# Side-chain changes in a minibinder against a deazaflavin-dependent nitroreductase

The surface covered by the binder was a largely hydrophobic stretch of helices and loops, rich in leucine, methionine, proline and aromatic residues, with several basic side chains among them. It belonged to a deazaflavin-dependent nitroreductase family protein from Actinomycetes. The binder was a three-helix miniprotein of 67 residues.

Target sequence: MTGRRDTLKWRLIPRLSGAEGVVMASAELPPRLARMSRGPLRLLGWGVPMGPLRLLRTRGRRSGLPRTAPVAVLAFEGRQWLVSPFGDTHWVGNARADGRAGLGRGRRLRPVRLTEIDDDRKARVLDAYRRKFRIVPFVRDAFRTPGPRPVFLVEPDG

Starting binder sequence: MTFKEKAIQLSDEVAKKGTEESMEKLDDYFQELIAMYKAVEDPGGEKGKALQDGLFILSHFMTSLAQ

This is the structural model for those sequences.
Amino acid sequence: MTGRRDTLKWRLIPRLSGAEGVVMASAELPPRLARMSRGPLRLLGWGVPMGPLRLLRTRGRRSGLPRTAPVAVLAFEGRQWLVSPFGDTHWVGNARADGRAGLGRGRRLRPVRLTEIDDDRKARVLDAYRRKFRIVPFVRDAFRTPGPRPVFLVEPDG
Amino acid sequence: MTFKEKAIQLSDEVAKKGTEESMEKLDDYFQELIAMYKAVEDPGGEKGKALQDGLFILSHFMTSLAQ
């Protein structure tokens, strides 16, 4: 029951640290992996425009406390969508437990409602997401790897 | 080479090689682009937008490692 560990990044962590099969608890994990998201999150919090990147604020499914993650928003067929090309990440689990979220950059996040989609639109949304973001290496690699790719519709919530 | 093109190149090196050296080079470049962006006179001008493109590529890649 460790499906959370099937993301592309977990397959790459041993190579990045030089140790196969080692997870986050290893003393061999480079400090750079722990630091890698803090800079981008800080830039988004300052409101720096970086294409479709936004802060997603969800309610932590265990803690109930606010959790923030960076996501790329896809505009497609008149709607906005979030996709996790890396499978069932933390923000996906939080969004499944509570679809009320904040989305944006800077100090003010707009309220949204996230609805997971498993109907016939999912394949078209995944294809559009892949095409738009394939310039980013990890996104390209994620779509060549088997595994779930959750898709959420984003709608205004209030 | 544009900021965006170098950001892609360095991200690709990390994805292919996975070495501490490749990660260090990418992180050093990220810090360089941040410093340049803070110093630009008009963030909405051509240079500001070019820096935003490079920062987008790096930021998307780096946050993917944290997911």
């Amino acid at each position: 029951m460790t499906g959370r560990r099937d993301t592309l990044k977990w397959r790459l962590i041993p190579r990045l640290s030089g140790a196969e099969g080692v997870v986050m608890a290893s003393a061999e994990l480079p400090p750079r992996l722990a630091r890698m998201s803090r800079g981008p999150l800080r830039l988004l919090g300052w409101g720096v425009p970086m294409g479709p990147l936004r802060l997603l604020r969800t309610r932590g499914r265990r803690s109930g406390l606010p959790r923030t993650a960076p996501v790329a928003v896809l505009a497609f067929e008149g709607r906005q969508w979030l996709v996790s090309p890396f499978g069932d990440t933390h923000w996906v689990g939080n969004a499944r437990a509570d679809g009320r979220a904040g989305l944006g950059r800077g100090r003010r996040l707009r309220p949204v409602r996230l609805t997971e989609i498993d109907d016939d639109r999912k394949a078209r949304v995944l294809d559009a997401y892949r095409r738009k973001f394939r310039i980013v290496p990890f996104v390209r690699d994620a779509f060549r790897t088997p595994g779930p790719r959750p898709v959420f519709l984003v709608e205004p919530d209030g | 080479m544009t900021f965006k093109e170098k950001a892609i190149q360095l991200s690709d090196e990390v994805a292919k090689k996975g070495t501490e050296e490749s990660m260090e080079k990418l992180d050093d470049y990220f810090q360089e682009l941040i410093a340049m962006y803070k110093a630009v006179e008009d963030p909405g001008g051509e240079k500001g937008k070019a820096l935003q493109d490079g920062l987008f590529i790096l930021s998307h890649f780096m946050t993917s490692l944290a997911q």

All structures and binding effects described here were computed, not measured. Each variant was built on and compared with the parent sequence, meaning the best design up to that point.

## Y37->M

Binder Y37, in helix 2, lay against target V48. The change to methionine was flagged for a large predicted loss of affinity. M37 touched target P49 instead, suggesting that a flexible chain could not replace the tyrosine against this loop.

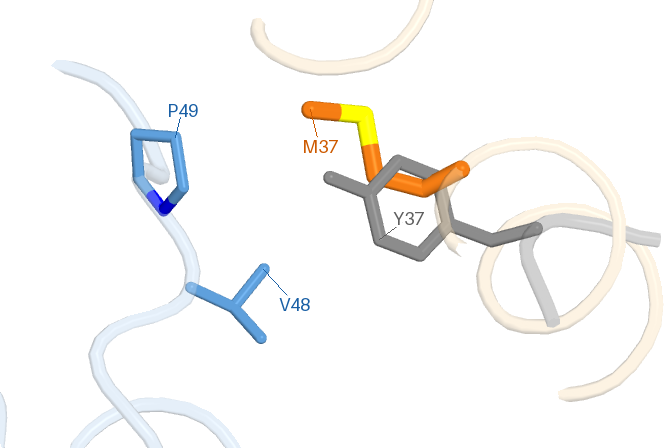
Y37->M, with the old side chain in gray, the new one in orange, and target V48 and P49 in blue. Throughout, dashed lines are the polar contacts of just the one model drawn; a bond that most other predictions lack is treated as absent in the text.

## F30->I

Binder F30, in helix 2, covered target G39, P40 and L43. Isoleucine was predicted to render the binder far less potent at binding than the parent sequence. I30 reached only P40, and the binder shifted. Glycine leaves a helix surface exposed, and a broad ring probably filled that space better than a short, branched side chain.

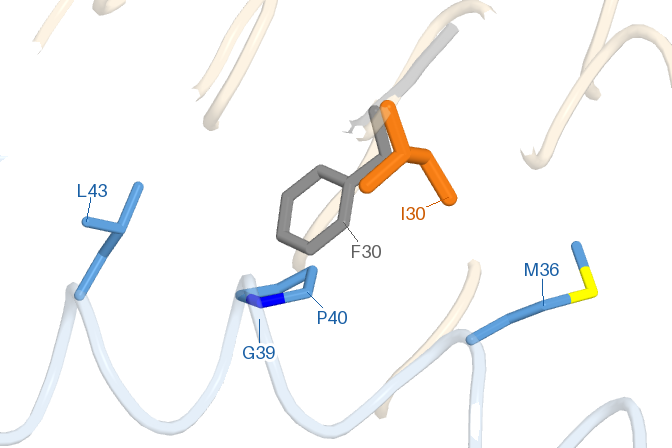
F30->I beside target M36, G39, P40 and L43.

## T19->R

Binder T19, in the loop between helices 1 and 2, grazed target L16. Our model suggested that arginine enhanced recognition of the target. R19 only brushed target R15 and L16, while the distant binder A66 gained contact with target M36 and S37. The local contacts did not explain the gain. T19->R was carried forward into the parent sequence.

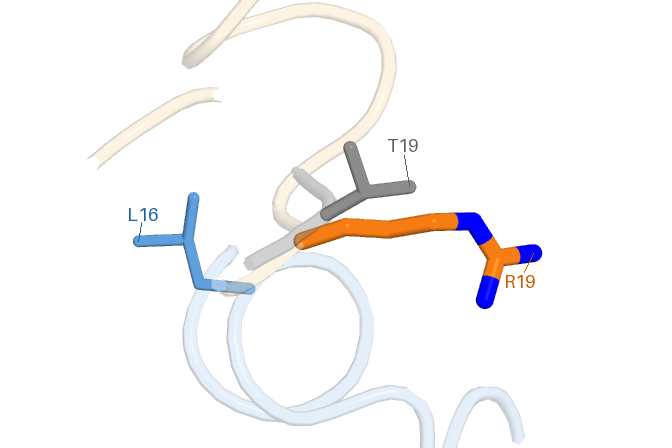
T19->R beside target L16.

## K16->T

Binder K16, in helix 1, had no stable contact with the target. Scoring the threonine variant suggested about the same predicted binding. T16 also stayed free of the target, which may explain the tolerance, although the backbone hydrogen bond between binder G18 and target L16 was lost. The change was not kept.

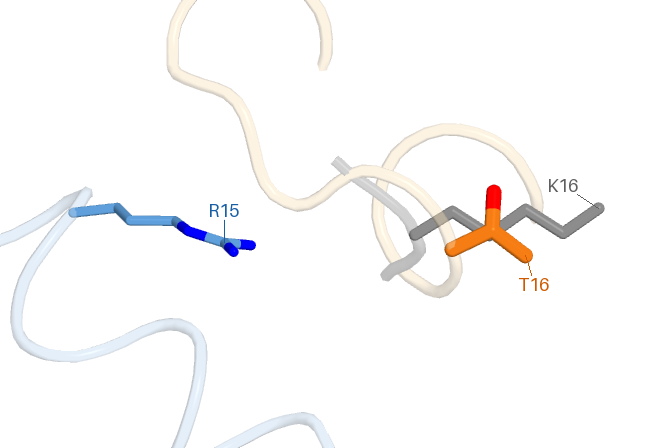
K16->T shown with target R15.

## S59->W

Binder S59, in helix 3, sat against target P40 and M50. What tryptophan produced, by prediction, was much weaker binding. The variant could not be placed reliably on the target, so its contacts were unknown. An indole was probably too large for the space that serine occupied.

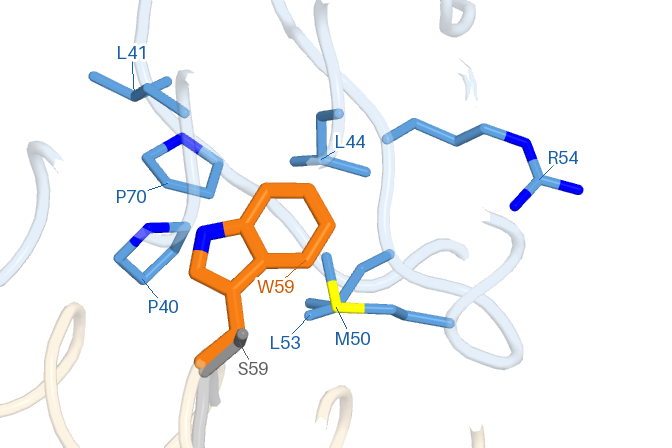
S59->W laid onto the parent's pose, with nearby target residues including P40, M50, L53 and P70.

## S11->W

Binder S11, in helix 1, made only glancing contact with target P137. Binding was computed for the tryptophan variant, and the result was a large loss relative to the parent sequence. W11 met target P137 and F138, but the binder moved and its F61 lost contact with P137. The added bulk may have displaced existing packing.

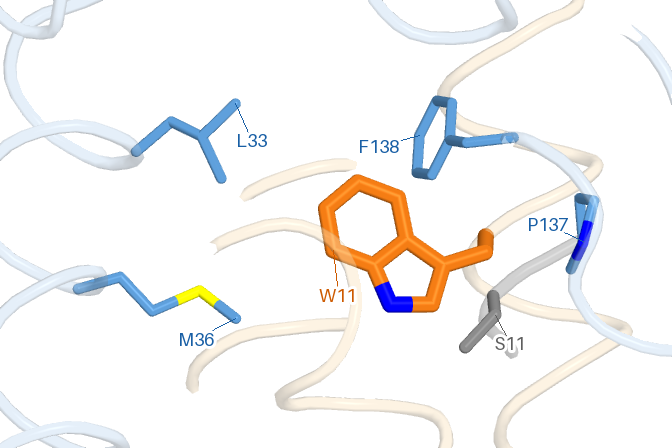
S11->W with target L33, M36, P137 and F138.

## K38->A

Binder K38, in helix 2, rested on target W46. Alanine drew a flag for a large drop in predicted affinity. A38 made no lasting target contact. Lysine can lay its hydrocarbon stem or its charge against an indole, and a methyl group was presumably too short to substitute.

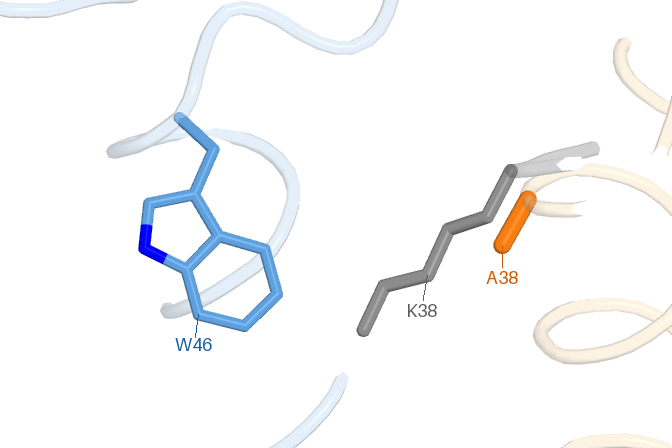
K38->A beside target W46.

## T63->Y

Binder T63, in helix 3, contacted target P70. Tyrosine was expected to make the design a less potent binder than its parent. Y63 still touched P70, but the pose changed and binder L65 and A66 both lost target M36. The rigid ring may have pushed the end of the helix out of position.

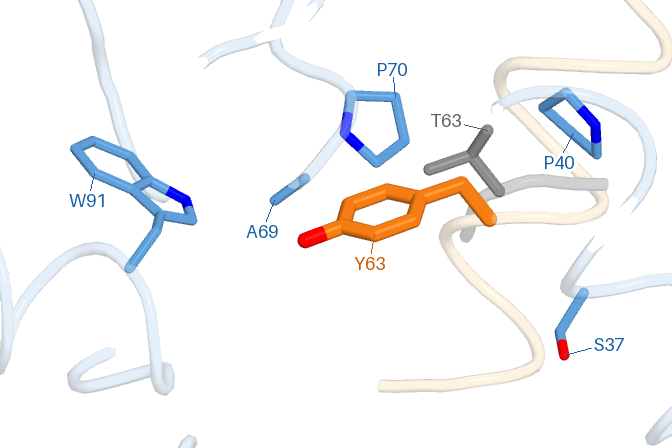
T63->Y among target S37, P40, A69, P70 and W91.

## F56->Y

Binder F56, in helix 3, nestled among target M50, P52, L53 and F133. Modelling suggested that tyrosine improved recognition of the target. Y56 retained M50, P52 and L53 but not F133. The ring preserved most of the packing, and a hydroxyl might suit a partly exposed site, though no new hydrogen bond appeared to explain the gain. F56->Y joined T19->R in the parent sequence.

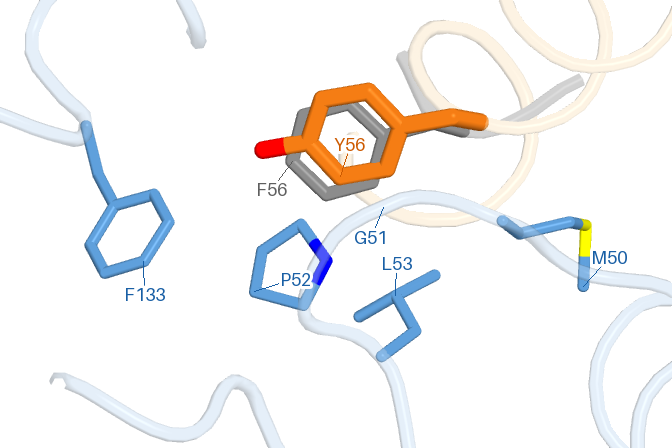
F56->Y with target M50, G51, P52, L53 and F133.

## V14->A

Binder V14, in helix 1, lightly touched target L12 and L16. Scoring the change to alanine pointed to essentially unchanged binding in the model. A14 had no persistent target contact, and binder E20 and M23 exchanged some partners. The valine had probably contributed little, and the parent sequence stayed as it was.

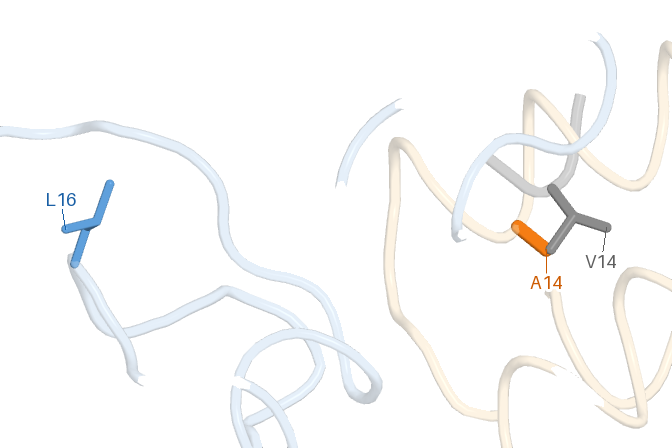
V14->A near target L16.

## F61->M

Binder F61, in helix 3, lay across target V136, P137 and F138. What methionine produced was roughly unaltered predicted binding. M61 kept the same partners despite a shift in pose, suggesting that this patch needed hydrophobic coverage more than an aromatic ring. The parent kept F61.

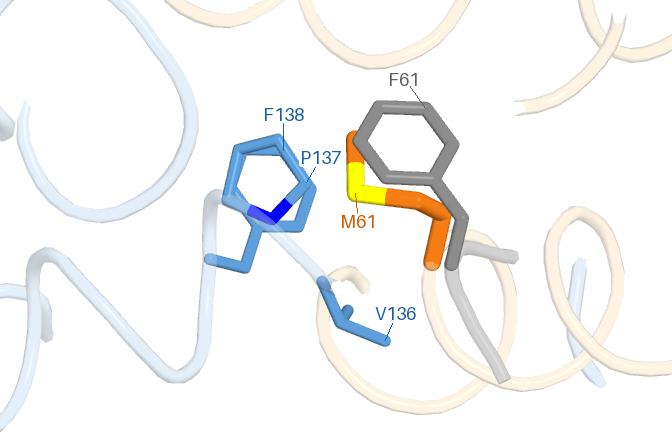
F61->M against target V136, P137 and F138.

## Q67->H

Q67, the binder's C-terminal residue, touched target F86 and made a backbone hydrogen bond to target R4. When binding was modelled with histidine, the result was a loss relative to the parent sequence. H67 gave up both interactions and only skimmed target T89, while binder S64 lost its backbone hydrogen bond to target K9. The terminus had probably become less well anchored.

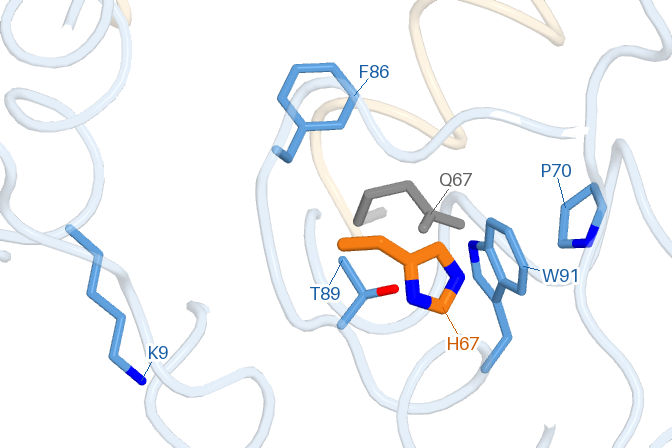
Q67->H with target K9, P70, F86, T89 and W91.

## L65->W

Binder L65, in helix 3, contacted target M36 and F138. Tryptophan was flagged for a predicted affinity loss. W65 kept both and added target L16 and L33, but binder M23 lost its hold on target L16 and M36. The indole seemed to compete for a surface that the binder already covered.

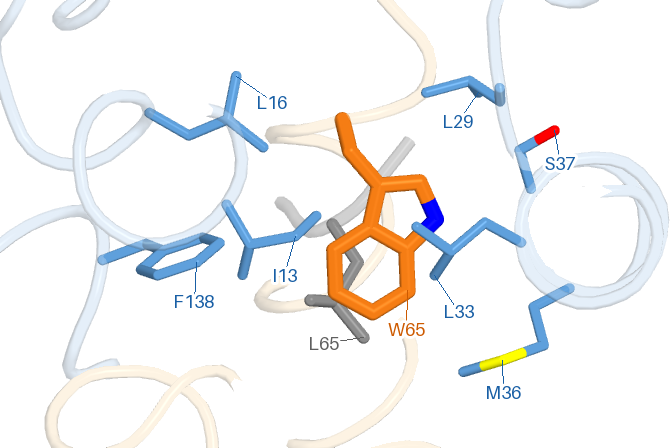
L65->W among target residues including L16, L33, M36 and F138.

## Y37->F

Binder Y37 still rested on target V48, and this change removed only its hydroxyl. Phenylalanine was predicted to leave the binder less potent at binding than the parent. F37 retained V48, but neighbouring binder K38 lost target W46. Since methionine had cost more, albeit in an earlier parent, both ring and hydroxyl probably mattered, the latter perhaps indirectly.

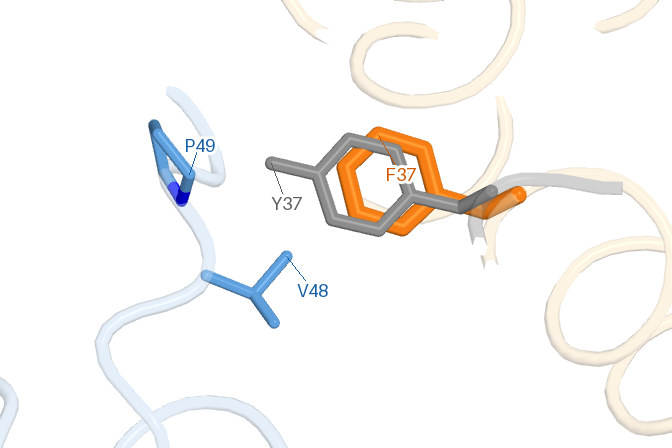
Y37->F beside target V48 and P49.

## L55->A

Binder L55, in helix 3, leaned on target M50. Our model suggested that alanine severely hindered recognition of the target. No dependable bound arrangement emerged. Shortening the leucine may have left a hydrophobic gap at the interface or loosened the binder's own helices.

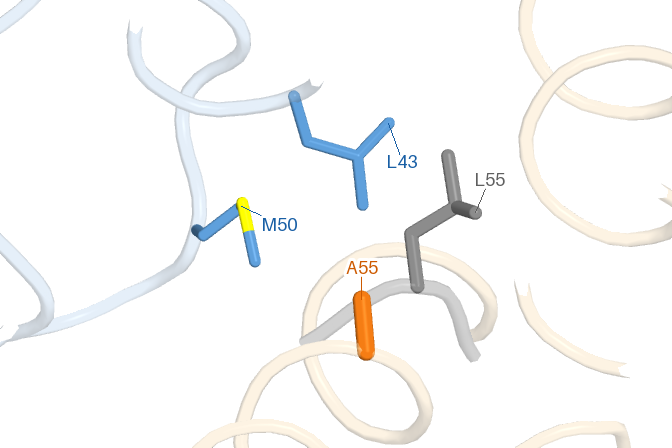
L55->A with target L43 and M50.

## I34->W

Binder I34, in helix 2, met target L43. Scoring the tryptophan variant suggested poorer predicted binding. W34 spread over target L43, W46 and V48, while binder K38 lost W46. As with L65->W, a larger residue apparently gained its contacts at a neighbour's expense.

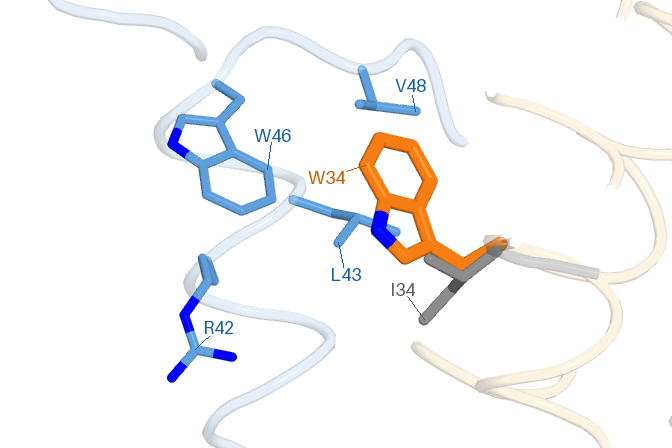
I34->W with target R42, L43, W46 and V48.

## T63->M

Binder T63 still sat against target P70. What methionine produced in the prediction was binding comparable to the parent's. M63 kept P70 and also reached target L53 and V71, with no evident benefit. Its flexible chain probably adapted where the tyrosine ring could not. The change was not carried forward.

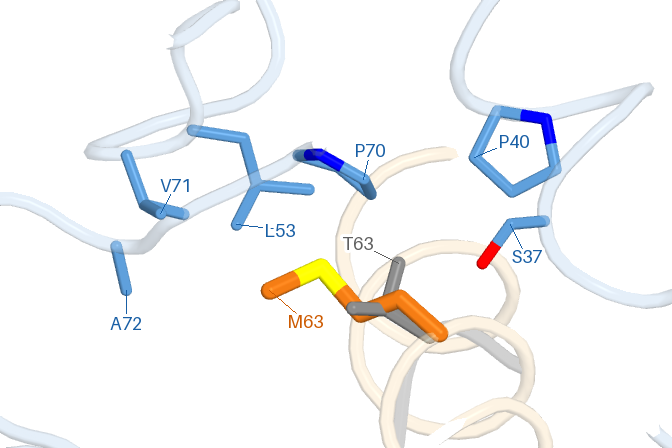
T63->M among target residues including L53, P70 and V71.

## The resulting design

The best design overall carried T19->R/F56->Y and was predicted to bind far better than the starting sequence.

Final binder sequence: MTFKEKAIQLSDEVAKKGREESMEKLDDYFQELIAMYKAVEDPGGEKGKALQDGLYILSHFMTSLAQ

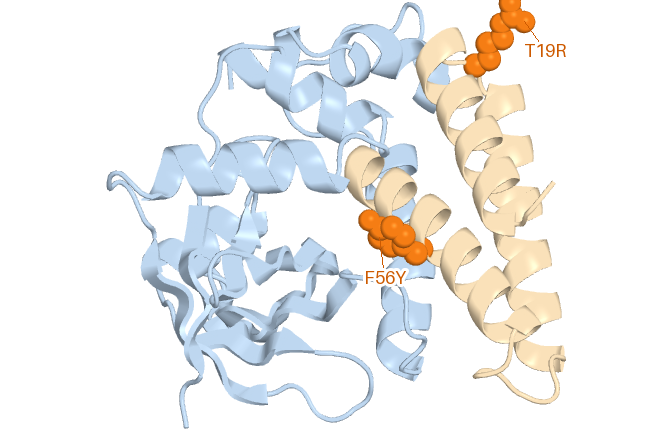
The whole final complex, with the target in pale blue, the binder in pale orange and the T19->R/F56->Y side chains as orange spheres.

## What this target wants from a binder

The predictions favored an interface carried by binder helices 2 and 3. In helix 2, they preferred phenylalanine at position 30 over target G39, P40 and L43, the moderately sized isoleucine at 34, tyrosine at 37 against target V48, and lysine at 38 against target W46. In helix 3, they preferred leucine at 55 and tyrosine at 56 around target M50, with a small residue at 59. Outside the helices, arginine was favored over threonine at binder position 19, for unclear reasons, and glutamine over histidine at 67.

Binder positions 14 and 16 tolerated the smaller residues tried, and 61 and 63 accepted methionine. The predictions argued against trimming the side chains at 30, 37, 38 and 55, and against tryptophan at 11, 34, 59 or 65 or tyrosine at 63. Bulky rings tended to shift the binder or displace a neighbour, so touching more of the target did not by itself improve predicted binding.